Designing an antibody Fv against a putative DNA-binding protein

The target is a putative DNA-binding protein of the MmcQ/YjbR family, from Butyricimonas faecihominis: MDIVELRELCLSFPHTTEEFPFDETTLVFKVFNKMFCCTDIMPFEWIAVKCDPDWAIELREKYPEITSAYHFNKKYWNGINMHGTLSDKFIEELIEHSYREVIQKLPKSFVKENFPEFSLTESNRGK

The starting Fv, numbered sequentially along each of its chains, is: VH: EVKLVESGGDLVKPGGSLKLSCAASGFTISKLVMSWVRQTPDKRLEWVATITGKNDQTYYPDSVKGRFTISRDNAKNTLYLQIDSLKSEDTAIYFCARLLPLQGFAYWGQGTSVTVSS VL: DIVMTQSPATLSVTPGDRVSLSCRASQTLSDLLHWYQQKSHESPRLLIKFASTLLSGIPSRFSGSGSGSDFTLSINSVEPEDVGVYYCQNDVFLPYTFGGGTKLEIK

Backbone model:
């Protein structure tokens, strides 16, 4: 998965925006101003994604490409090496999981109003 | 008010060296992505160097890598391009530019002319 | 390296004509393609970003379209001040590359 594919995937999620909030080379994707994916575009080597804290530990133990995210809360954030052996489909799953983890932390009434197709019971798979 | 002014272009022999300067005014370059882009006599545009505001990481195309060095002096708010081992194909107008990553080269200087001739 | 191929090399038109300039990338860029205008004796100017977004101050007669690998710059009624060379550009994959340019001139 390259930076073009990452950007297309992230922006395909409803209410998603992109910006450079920290510096000119750190690209961040947000849903309602809450970050769910962060990367450096020069060079493009890793992404940081939010994860269920128990699953985050399991992922880091199982996959050498997955580590705690540098400069992020390590309980909730994993770093993914984009040049390893993880399939594009699995990386997409981890990004979607991050998006869903951020949405379910929003006020419940706000989620119901703005994401009518989103099911909170489906977002609990994995934890 | 935003202004980029290049200088230091000259006529040089193959194998020679030059140091180009780009004085910035109306904004501070110390944290910005800054680049050099050249225009050859056939009007083709070629990117030749970028420096990022994060730890001054530098990037070059293979055509100039090892011969060109981009740097900056934050106290003088000035960007530099050191050009070594000059070749005839390095003959161009050299522009200083501000790169907004993914959004293009948003602002350009007027350029400085480099001619490499035996 | 991404090769940016522009056509035609030169476009000679009459004021008021509708014109289209083509740019093809050797691999998909999504909408991450930018257009520049360079008038005689001037530096290049960013005209359109993200294939279709006009920069502030650019006349509405300019438009861009396309996604993936095929892109078009259009001018719906050419004016004499539009004379110059137009470049498309990849700034997503290193090395950053420009097309060879399309020269727009008045008959």
């Amino acid at each position: 998965m390259d930076i073009v594919e990452l950007r297309e995937l992230c922006l395909s999620f409803p209410h998603t925006t992109e910006e450079f909030p920290f510096d000119e080379t750190t690209l961040v994707f947000k849903v309602f101003n809450k970050m769910f994916c962060c990367t450096d575009i020069m060079p493009f080597e890793w992404i940081a994604v939010k994860c269920d804290p128990d699953w985050a530990i399991e992922l880091r133990e199982k996959y050498p490409e997955i580590t705690s995210a540098y400069h992020f809360n390590k309980k909730y954030w994993n770093g993914i090496n984009m040049h390893g052996t993880l399939s594009d489909k699995f990386i997409e799953e981890l990004i979607e999981h991050s998006y869903r983890e951020v949405i379910q932390k929003l006020p419940k009434s706000f989620v119901k109003e703005n994401f009518p197709e989103f099911s909170l019971t489906e977002s609990n798979r994995g934890k | 008010e935003v202004k980029l002014v290049e200088s230091g272009g000259d006529l040089v022999k193959p194998g020679g060296s030059l140091k180009l300067s780009c004085a910035a005014s109306g904004f501070t370059i110390s944290k910005l992505v800054m680049s050099w882009v050249r225009q050859t006599p056939d009007k083709r545009l070629e990117w030749v160097a970028t420096i990022t505001g994060k730890n001054d990481q530098t990037y070059y195309p293979d055509s100039v890598k090892g011969r060109f060095t981009i740097s900056r002096d934050n106290a003088k708010n000035t960007l530099y391009l050191q050009i070594d081992s000059l070749k005839s194909e390095d003959t161009a107008i050299y522009f200083c530019a501000r790169l907004l990553p993914l959004q293009g080269f948003a602002y350009w200087g007027q350029g400085t002319s480099v001619t490499v001739s035996s | 390296d991404i090769v940016m191929t522009q056509s035609p090399a030169t476009l000679s038109v009459t004021p008021g004509d509708r014109v289209s300039l083509s740019c093809r990338a050797s691999q998909t860029l999504s909408d991450l393609l930018h257009w520049y205008q360079q008038k005689s004796h001037e530096s290049p100017r960013l005209l359109i970003k993200f294939a279709s977004t006009l920069l502030s101050g650019i006349p509405s007669r300019f438009s861009g379209s396309g996604s993936g690998s095929d892109f078009t710059l259009s001018i719906n009624s050419v004016e004499p001040e539009d004379v110059g060379v137009y470049y498309c550009q990849n700034d997503v994959f290193l090395p950053y590359t420009f097309g060879g340019g399309t020269k727009l001139e008045i008959k």

All structures and binding outcomes here are computed predictions, not measurements.

1. What do VH K54->F and VH Y59->R do together? In CDR-H2, K54 forms salt bridges with target D23 and D40 and a hydrogen bond with T26, while Y59 lies against target M42 and hydrogen-bonds to its backbone. Predicted binding is reduced relative to the starting design. VH F54 merely rests on target D23, and VH R59 keeps the backbone bond but leans on target P43. Removing a positive charge from beside acidic residues is a likely cost, though either edit could contribute.

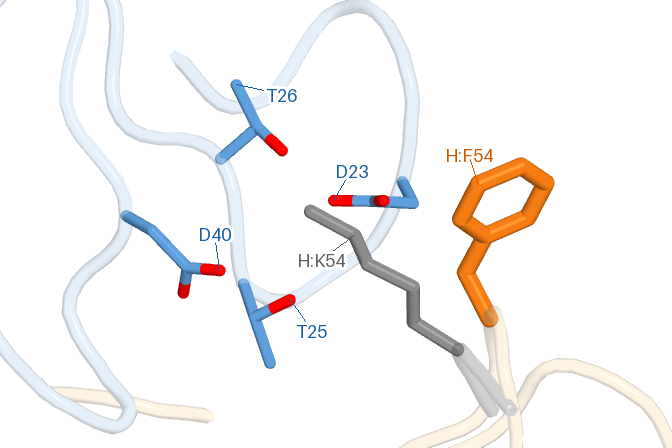
VH K54->F near target D23, T25, T26 and D40, with the old side chain in gray, the new one in orange and the target's residues in blue. Each close-up shows one of several predicted models, with close polar atoms joined by dashes; some don't hold up in repeat predictions, and the text doesn't count them.

2. How does VH K31->R fare with VL L32->T? VH K31 only grazes target E24, and VL L32 lies against target R7. This mutant is expected to be a weaker binder. VH R31 remains peripheral, while VL T32 hydrogen-bonds to target R7. That bond may be a poor exchange for leucine's nonpolar contact.

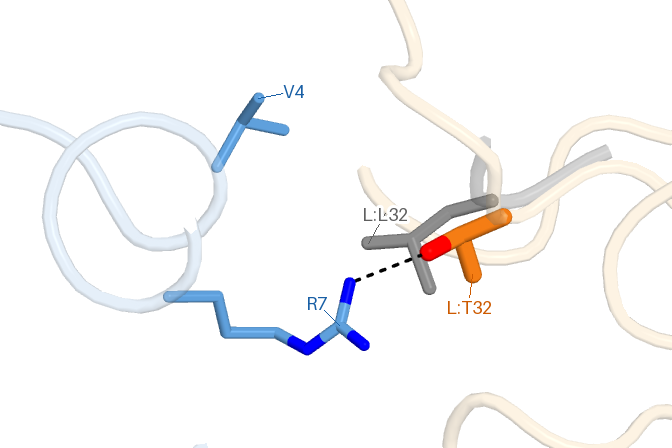
VL L32->T beside target V4 and R7.

3. What about VH P101->L with VL F93->Y? P101, in CDR-H3, touches target E24 and I41, and F93, in CDR-L3, covers target D2 and V4. Predicted binding is improved, and this mutant becomes the running best. VH L101 reaches target F20, T25, I41 and M42, VL Y93 adds a hydrogen bond to target D2, and VL L94 now meets target M42. Fuller coverage of a hydrophobic patch and the new hydroxyl may both help.

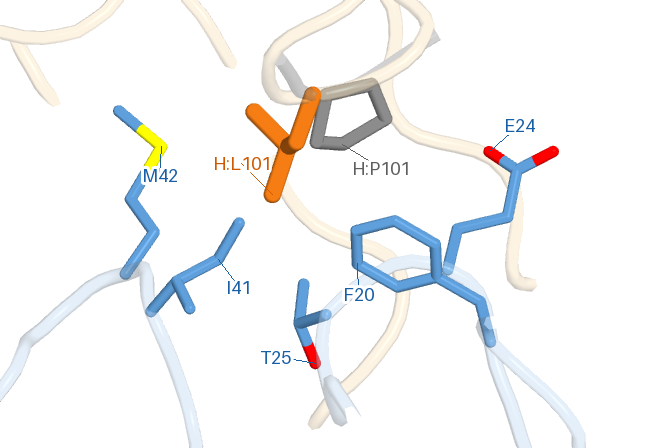
VH P101->L among target F20, E24, T25, I41 and M42.

4. What happens with VH T50->M and VH Y59->V? Both old residues touch target M42, with Y59 also bonding to its backbone. The pair lowers predicted binding. VH M50 keeps its contact, but VH V59 hardly reaches the methionine and makes no hydrogen bond. Valine is probably too short to replace the ring, although the methionine edit may share the blame.

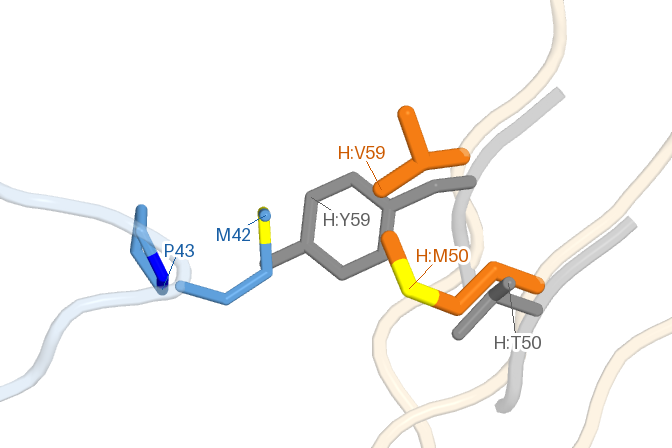
VH Y59->V and VH T50->M near target M42 and P43.

5. Does VH V33->P with VL S30->Y make a difference? The backbone of VH V33 hydrogen-bonds to target E24, and VL S30 touches and hydrogen-bonds to target E8. Predicted binding is essentially unchanged, so the running best stays. Proline has no backbone NH to donate, and VH P33 rests on target T25 instead, while VL Y30 spreads over target V4 and E8. These gains may offset the lost hydrogen bonds and some lost contact with target T25 and M42 elsewhere.

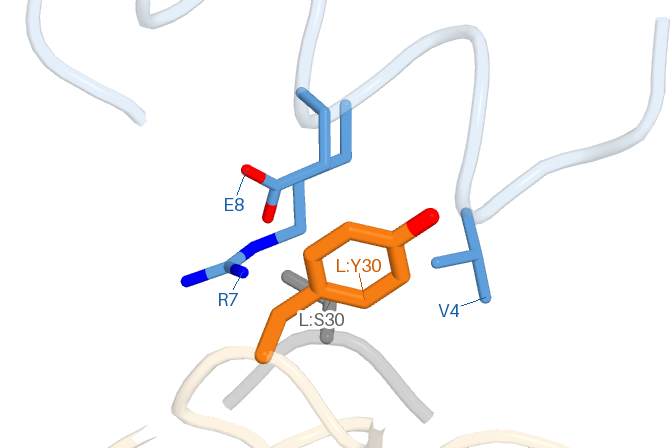
VL S30->Y beside target V4, R7 and E8.

6. And VH L100->V with VL S30->R? VH L100 just brushes target E24, while VL S30 has its hydrogen bond to target E8. The prediction is for a weaker binder. VL R30 forms a salt bridge with target E8 and touches V4, but VH V100 falls out of contact and VH T50 leaves target M42. An exposed salt bridge may be worth too little to cover such losses.

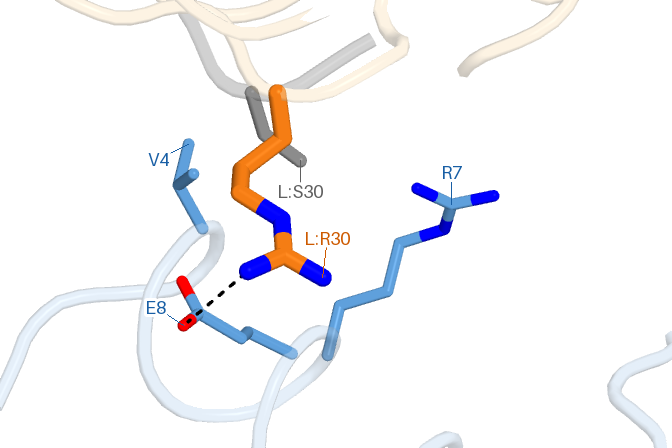
VL S30->R near target V4, R7 and E8.

7. What follows from VH L32->G and VH Y59->I? L32, in CDR-H1, sits against target E24, and Y59 holds target M42 by both ring and hydrogen bond. Predicted binding falls. VH G32 scarcely meets target E24, and VH I59 touches target M42 without the bond, while VH T50 and VL L94 lose that methionine. Both smaller residues plausibly loosen the fit.

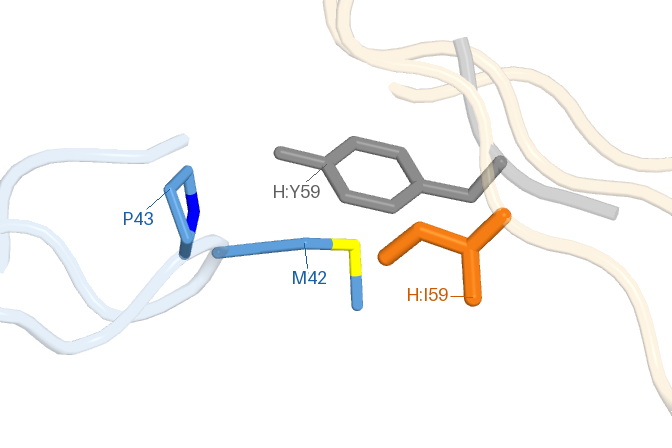
VH Y59->I next to target M42 and P43.

8. How do VL L32->E and VL V92->W work out? L32 contacts target R7 and V92 contacts target V4, both on a helix. This mutant is expected to be a much weaker binder. The model cannot place it reliably on the target, so its contacts are unknown. Glutamate might seem a natural partner for arginine, but losing the leucine, crowding the helix with tryptophan, or both could spoil the fit.

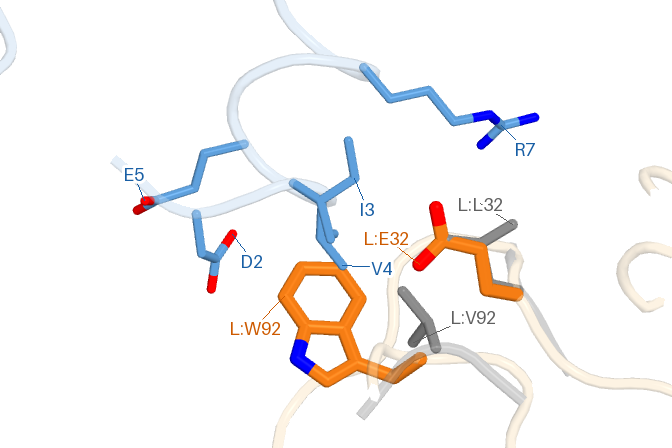
VL L32->E and VL V92->W, laid onto the earlier design's pose, near target D2, V4 and R7.

9. What is the effect of VH T52->I with VL L55->E? VH T52 lies against target T25 and M42, whereas VL L55, in CDR-L2, makes no lasting contact. The mutant is expected to be a stronger binder and takes over as the running best. VH I52 touches the same residues and VL E55 stays off the target, while VH T50 loses target M42 and VH K54 loses its bridge to target D23. Isoleucine may suit the methionine's greasy surface better, but the pairing leaves the credit uncertain.

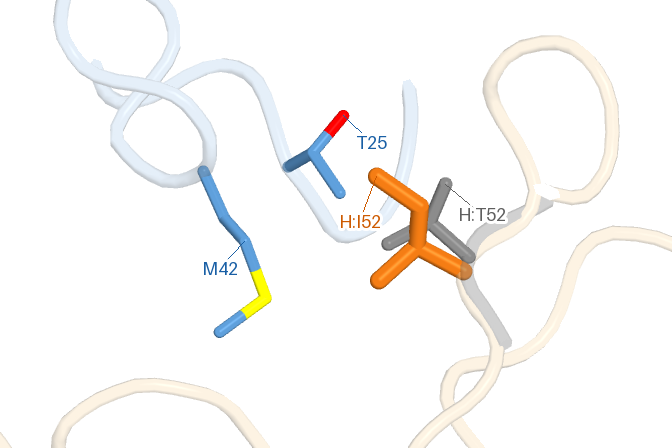
VH T52->I beside target T25 and M42.

10. Where do VH V33->L and VL L32->K lead? VH V33 has the backbone bond to target E24, and VL L32 rests on target R7. Predicted binding is sharply reduced. No dependable arrangement of the complex emerges, so contacts cannot explain the drop. Lysine could repel the arginine, and the longer leucine could crowd its site.

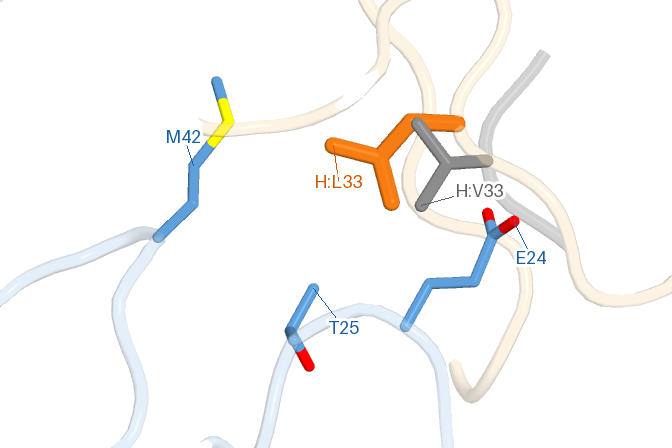
VH V33->L near target E24, T25 and M42.

11. What does VH L99->Y do alone? This CDR-H3 leucine makes only glancing contact with target E24. It yields a weaker predicted binder. VH Y99 gets no better hold, and VL Y96 loses target M42. The larger ring may disturb neighboring loops without adding anything itself.

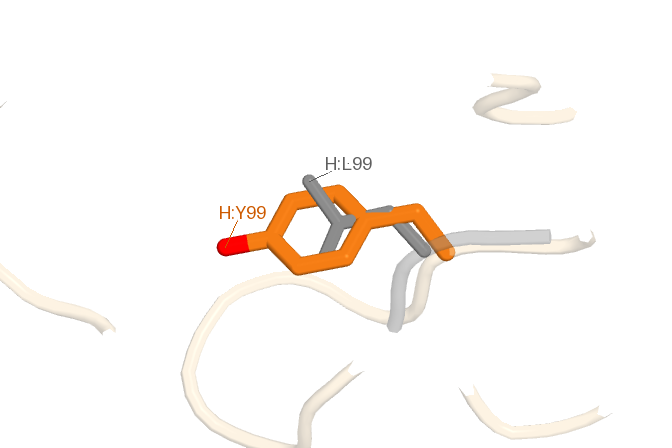
VH L99->Y, with no target residue close enough to be drawn.

12. How about VH Y59->K with VH L102->I? Y59 now simply lies against target M42, and L102 covers target F20 and I41. Predicted binding drops steeply. Both new residues keep those partners, but VH L101 and VL Y96 lose target M42, and VH I52 loses target T25. Changed side-chain shapes may unsettle the hydrophobic cluster. Every replacement of VH Y59 so far has fared worse, though always alongside another edit.

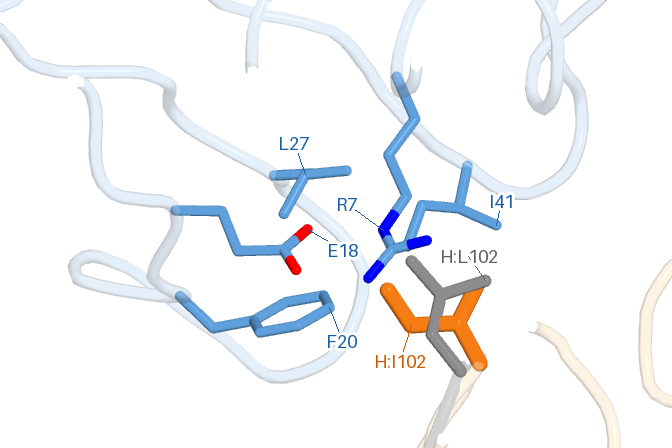
VH L102->I near target F20, L27 and I41.

13. What comes of VL D91->G? This CDR-L3 aspartate has no consistent contact with the target. Predicted binding is improved, making this the running best. VL G91 does not touch the target either, so the contacts offer no explanation. Removing a negative charge near a largely acidic surface, or letting the loop settle differently, might be responsible.

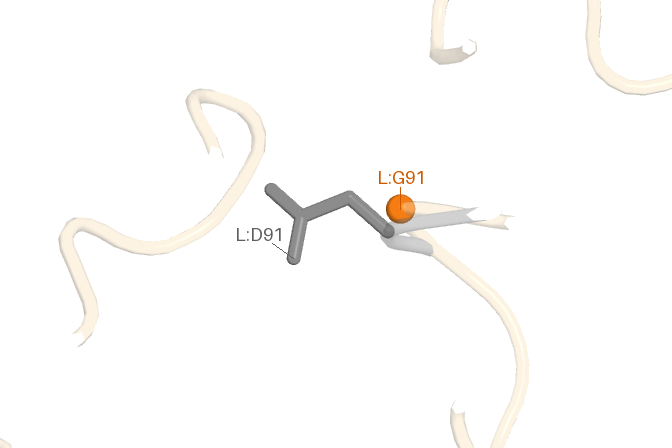
VL D91->G, with no target residue near enough to appear.

14. What changes with VL D31->N? D31, in CDR-L1, forms a salt bridge with target R7. Predicted binding stays about level, and the running best keeps its aspartate. VL N31 hydrogen-bonds to the same arginine, suggesting that a polar partner is enough here, charged or not.

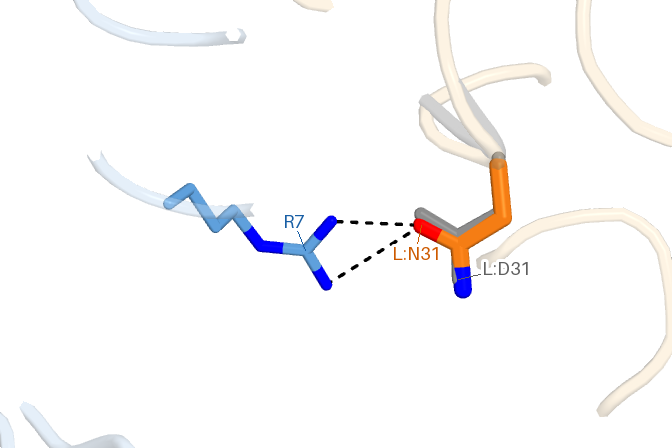
VL D31->N beside target R7.

15. What do VH Q57->F and VH L101->H bring? Q57 skims target P43, while L101 lies among target F20, T25, I41 and M42. A much weaker binder is expected. VH F57 settles on target P43 and VH K54 regains its bridge to target D23, but VH H101 trades target M42 for E24. Polar histidine probably suits the hydrophobic patch less than leucine does, though its effect is not isolated.

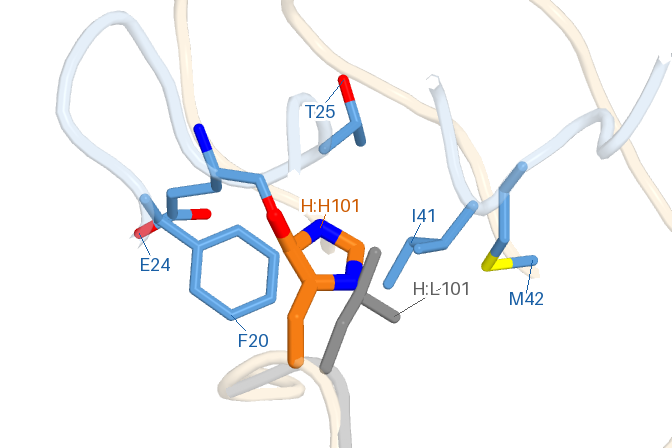
VH L101->H among target F20, E24, T25, I41 and M42.

16. How does VH V33->T combine with VL Y93->F? VH V33 bonds to target E24 through its backbone, and VL Y93 covers target D2 and V4 while hydrogen-bonding to D2. Predicted binding is reduced. VH T33 adds a side-chain bond to target E24, but VL F93 cannot bond to target D2. VH L32, I52 and L101 also slip from target E24, T25 and F20, respectively. The missing tyrosine hydroxyl and this looser fit may outweigh the new bond.

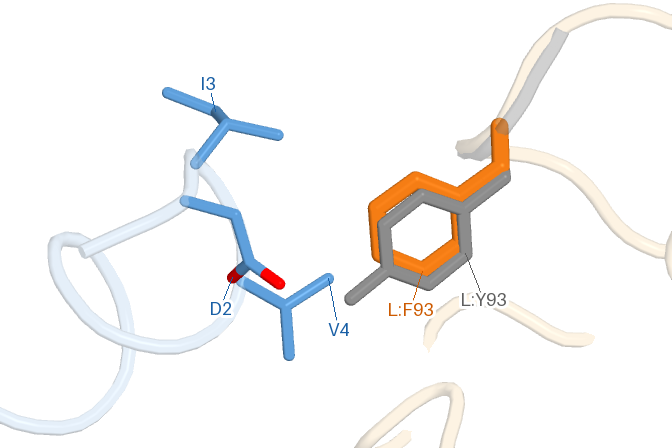
VL Y93->F near target D2, I3 and V4.

17. What results from VH L32->F? The leucine rests against target E24. This mutant is expected to bind more weakly. VH F32 keeps that contact, but the salt bridges from VH R98 to target E24 and from VH K54 to target D40 disappear, and VH L101 leaves target F20. Together with the earlier glycine mutant, this suggests that a medium-sized side chain fits best.

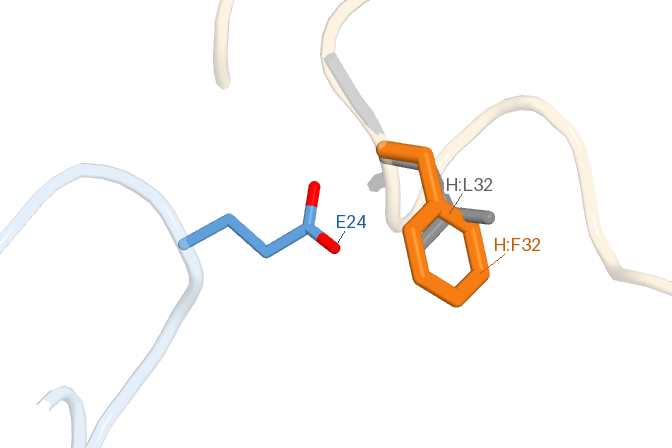
VH L32->F beside target E24.

The best design overall is mutant 13, which carries VH T52->I and P101->L with VL L55->E, D91->G and F93->Y. It is expected to be a much stronger binder than the starting Fv, and its interface is modelled with confidence.

Its sequence is: VH: EVKLVESGGDLVKPGGSLKLSCAASGFTISKLVMSWVRQTPDKRLEWVATIIGKNDQTYYPDSVKGRFTISRDNAKNTLYLQIDSLKSEDTAIYFCARLLLLQGFAYWGQGTSVTVSS VL: DIVMTQSPATLSVTPGDRVSLSCRASQTLSDLLHWYQQKSHESPRLLIKFASTLESGIPSRFSGSGSGSDFTLSINSVEPEDVGVYYCQNGVYLPYTFGGGTKLEIK

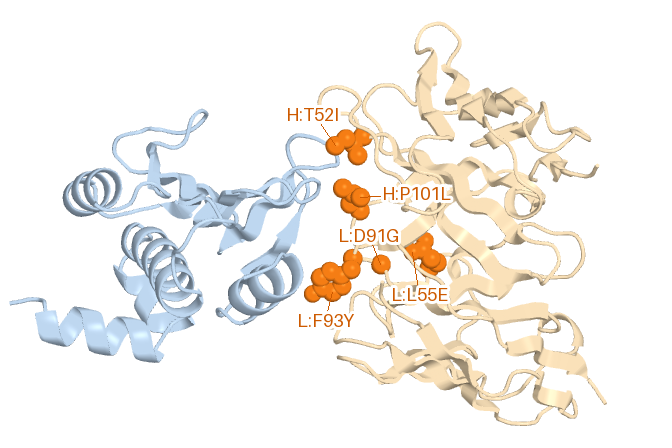
The whole final complex, with the target in pale blue, the Fv in pale orange and the side chains that differ from the start as orange spheres.

What does this target want from a binder? The predictions favor close nonpolar coverage of target F20, I41 and M42, using leucines at VH 101 and 102, isoleucine at VH 52 and tyrosine at VH 59, supported by VL L94 and Y96. At the acidic rim, they favor VH K54 facing target D40, and VH R98, L32 and the V33 backbone around target E24.

Around the target's helix, the favored designs place VL Y93 by target D2 and V4, a compact VL V92 by target V4, and VL S30 by target E8. Target R7 is met by VL L32 and by either aspartate or asparagine at VL 31. Away from direct contact, glycine is preferred to aspartate at VL 91.

The predictions argue against aromatic bulk at VH 32 and 99. Less certainly, since those edits came in pairs, they disfavor replacing VH Y59 or putting polar or charged residues at VH 101 and VL 32. An extra hydrogen bond or salt bridge is not enough to improve predicted binding when the surrounding fit suffers.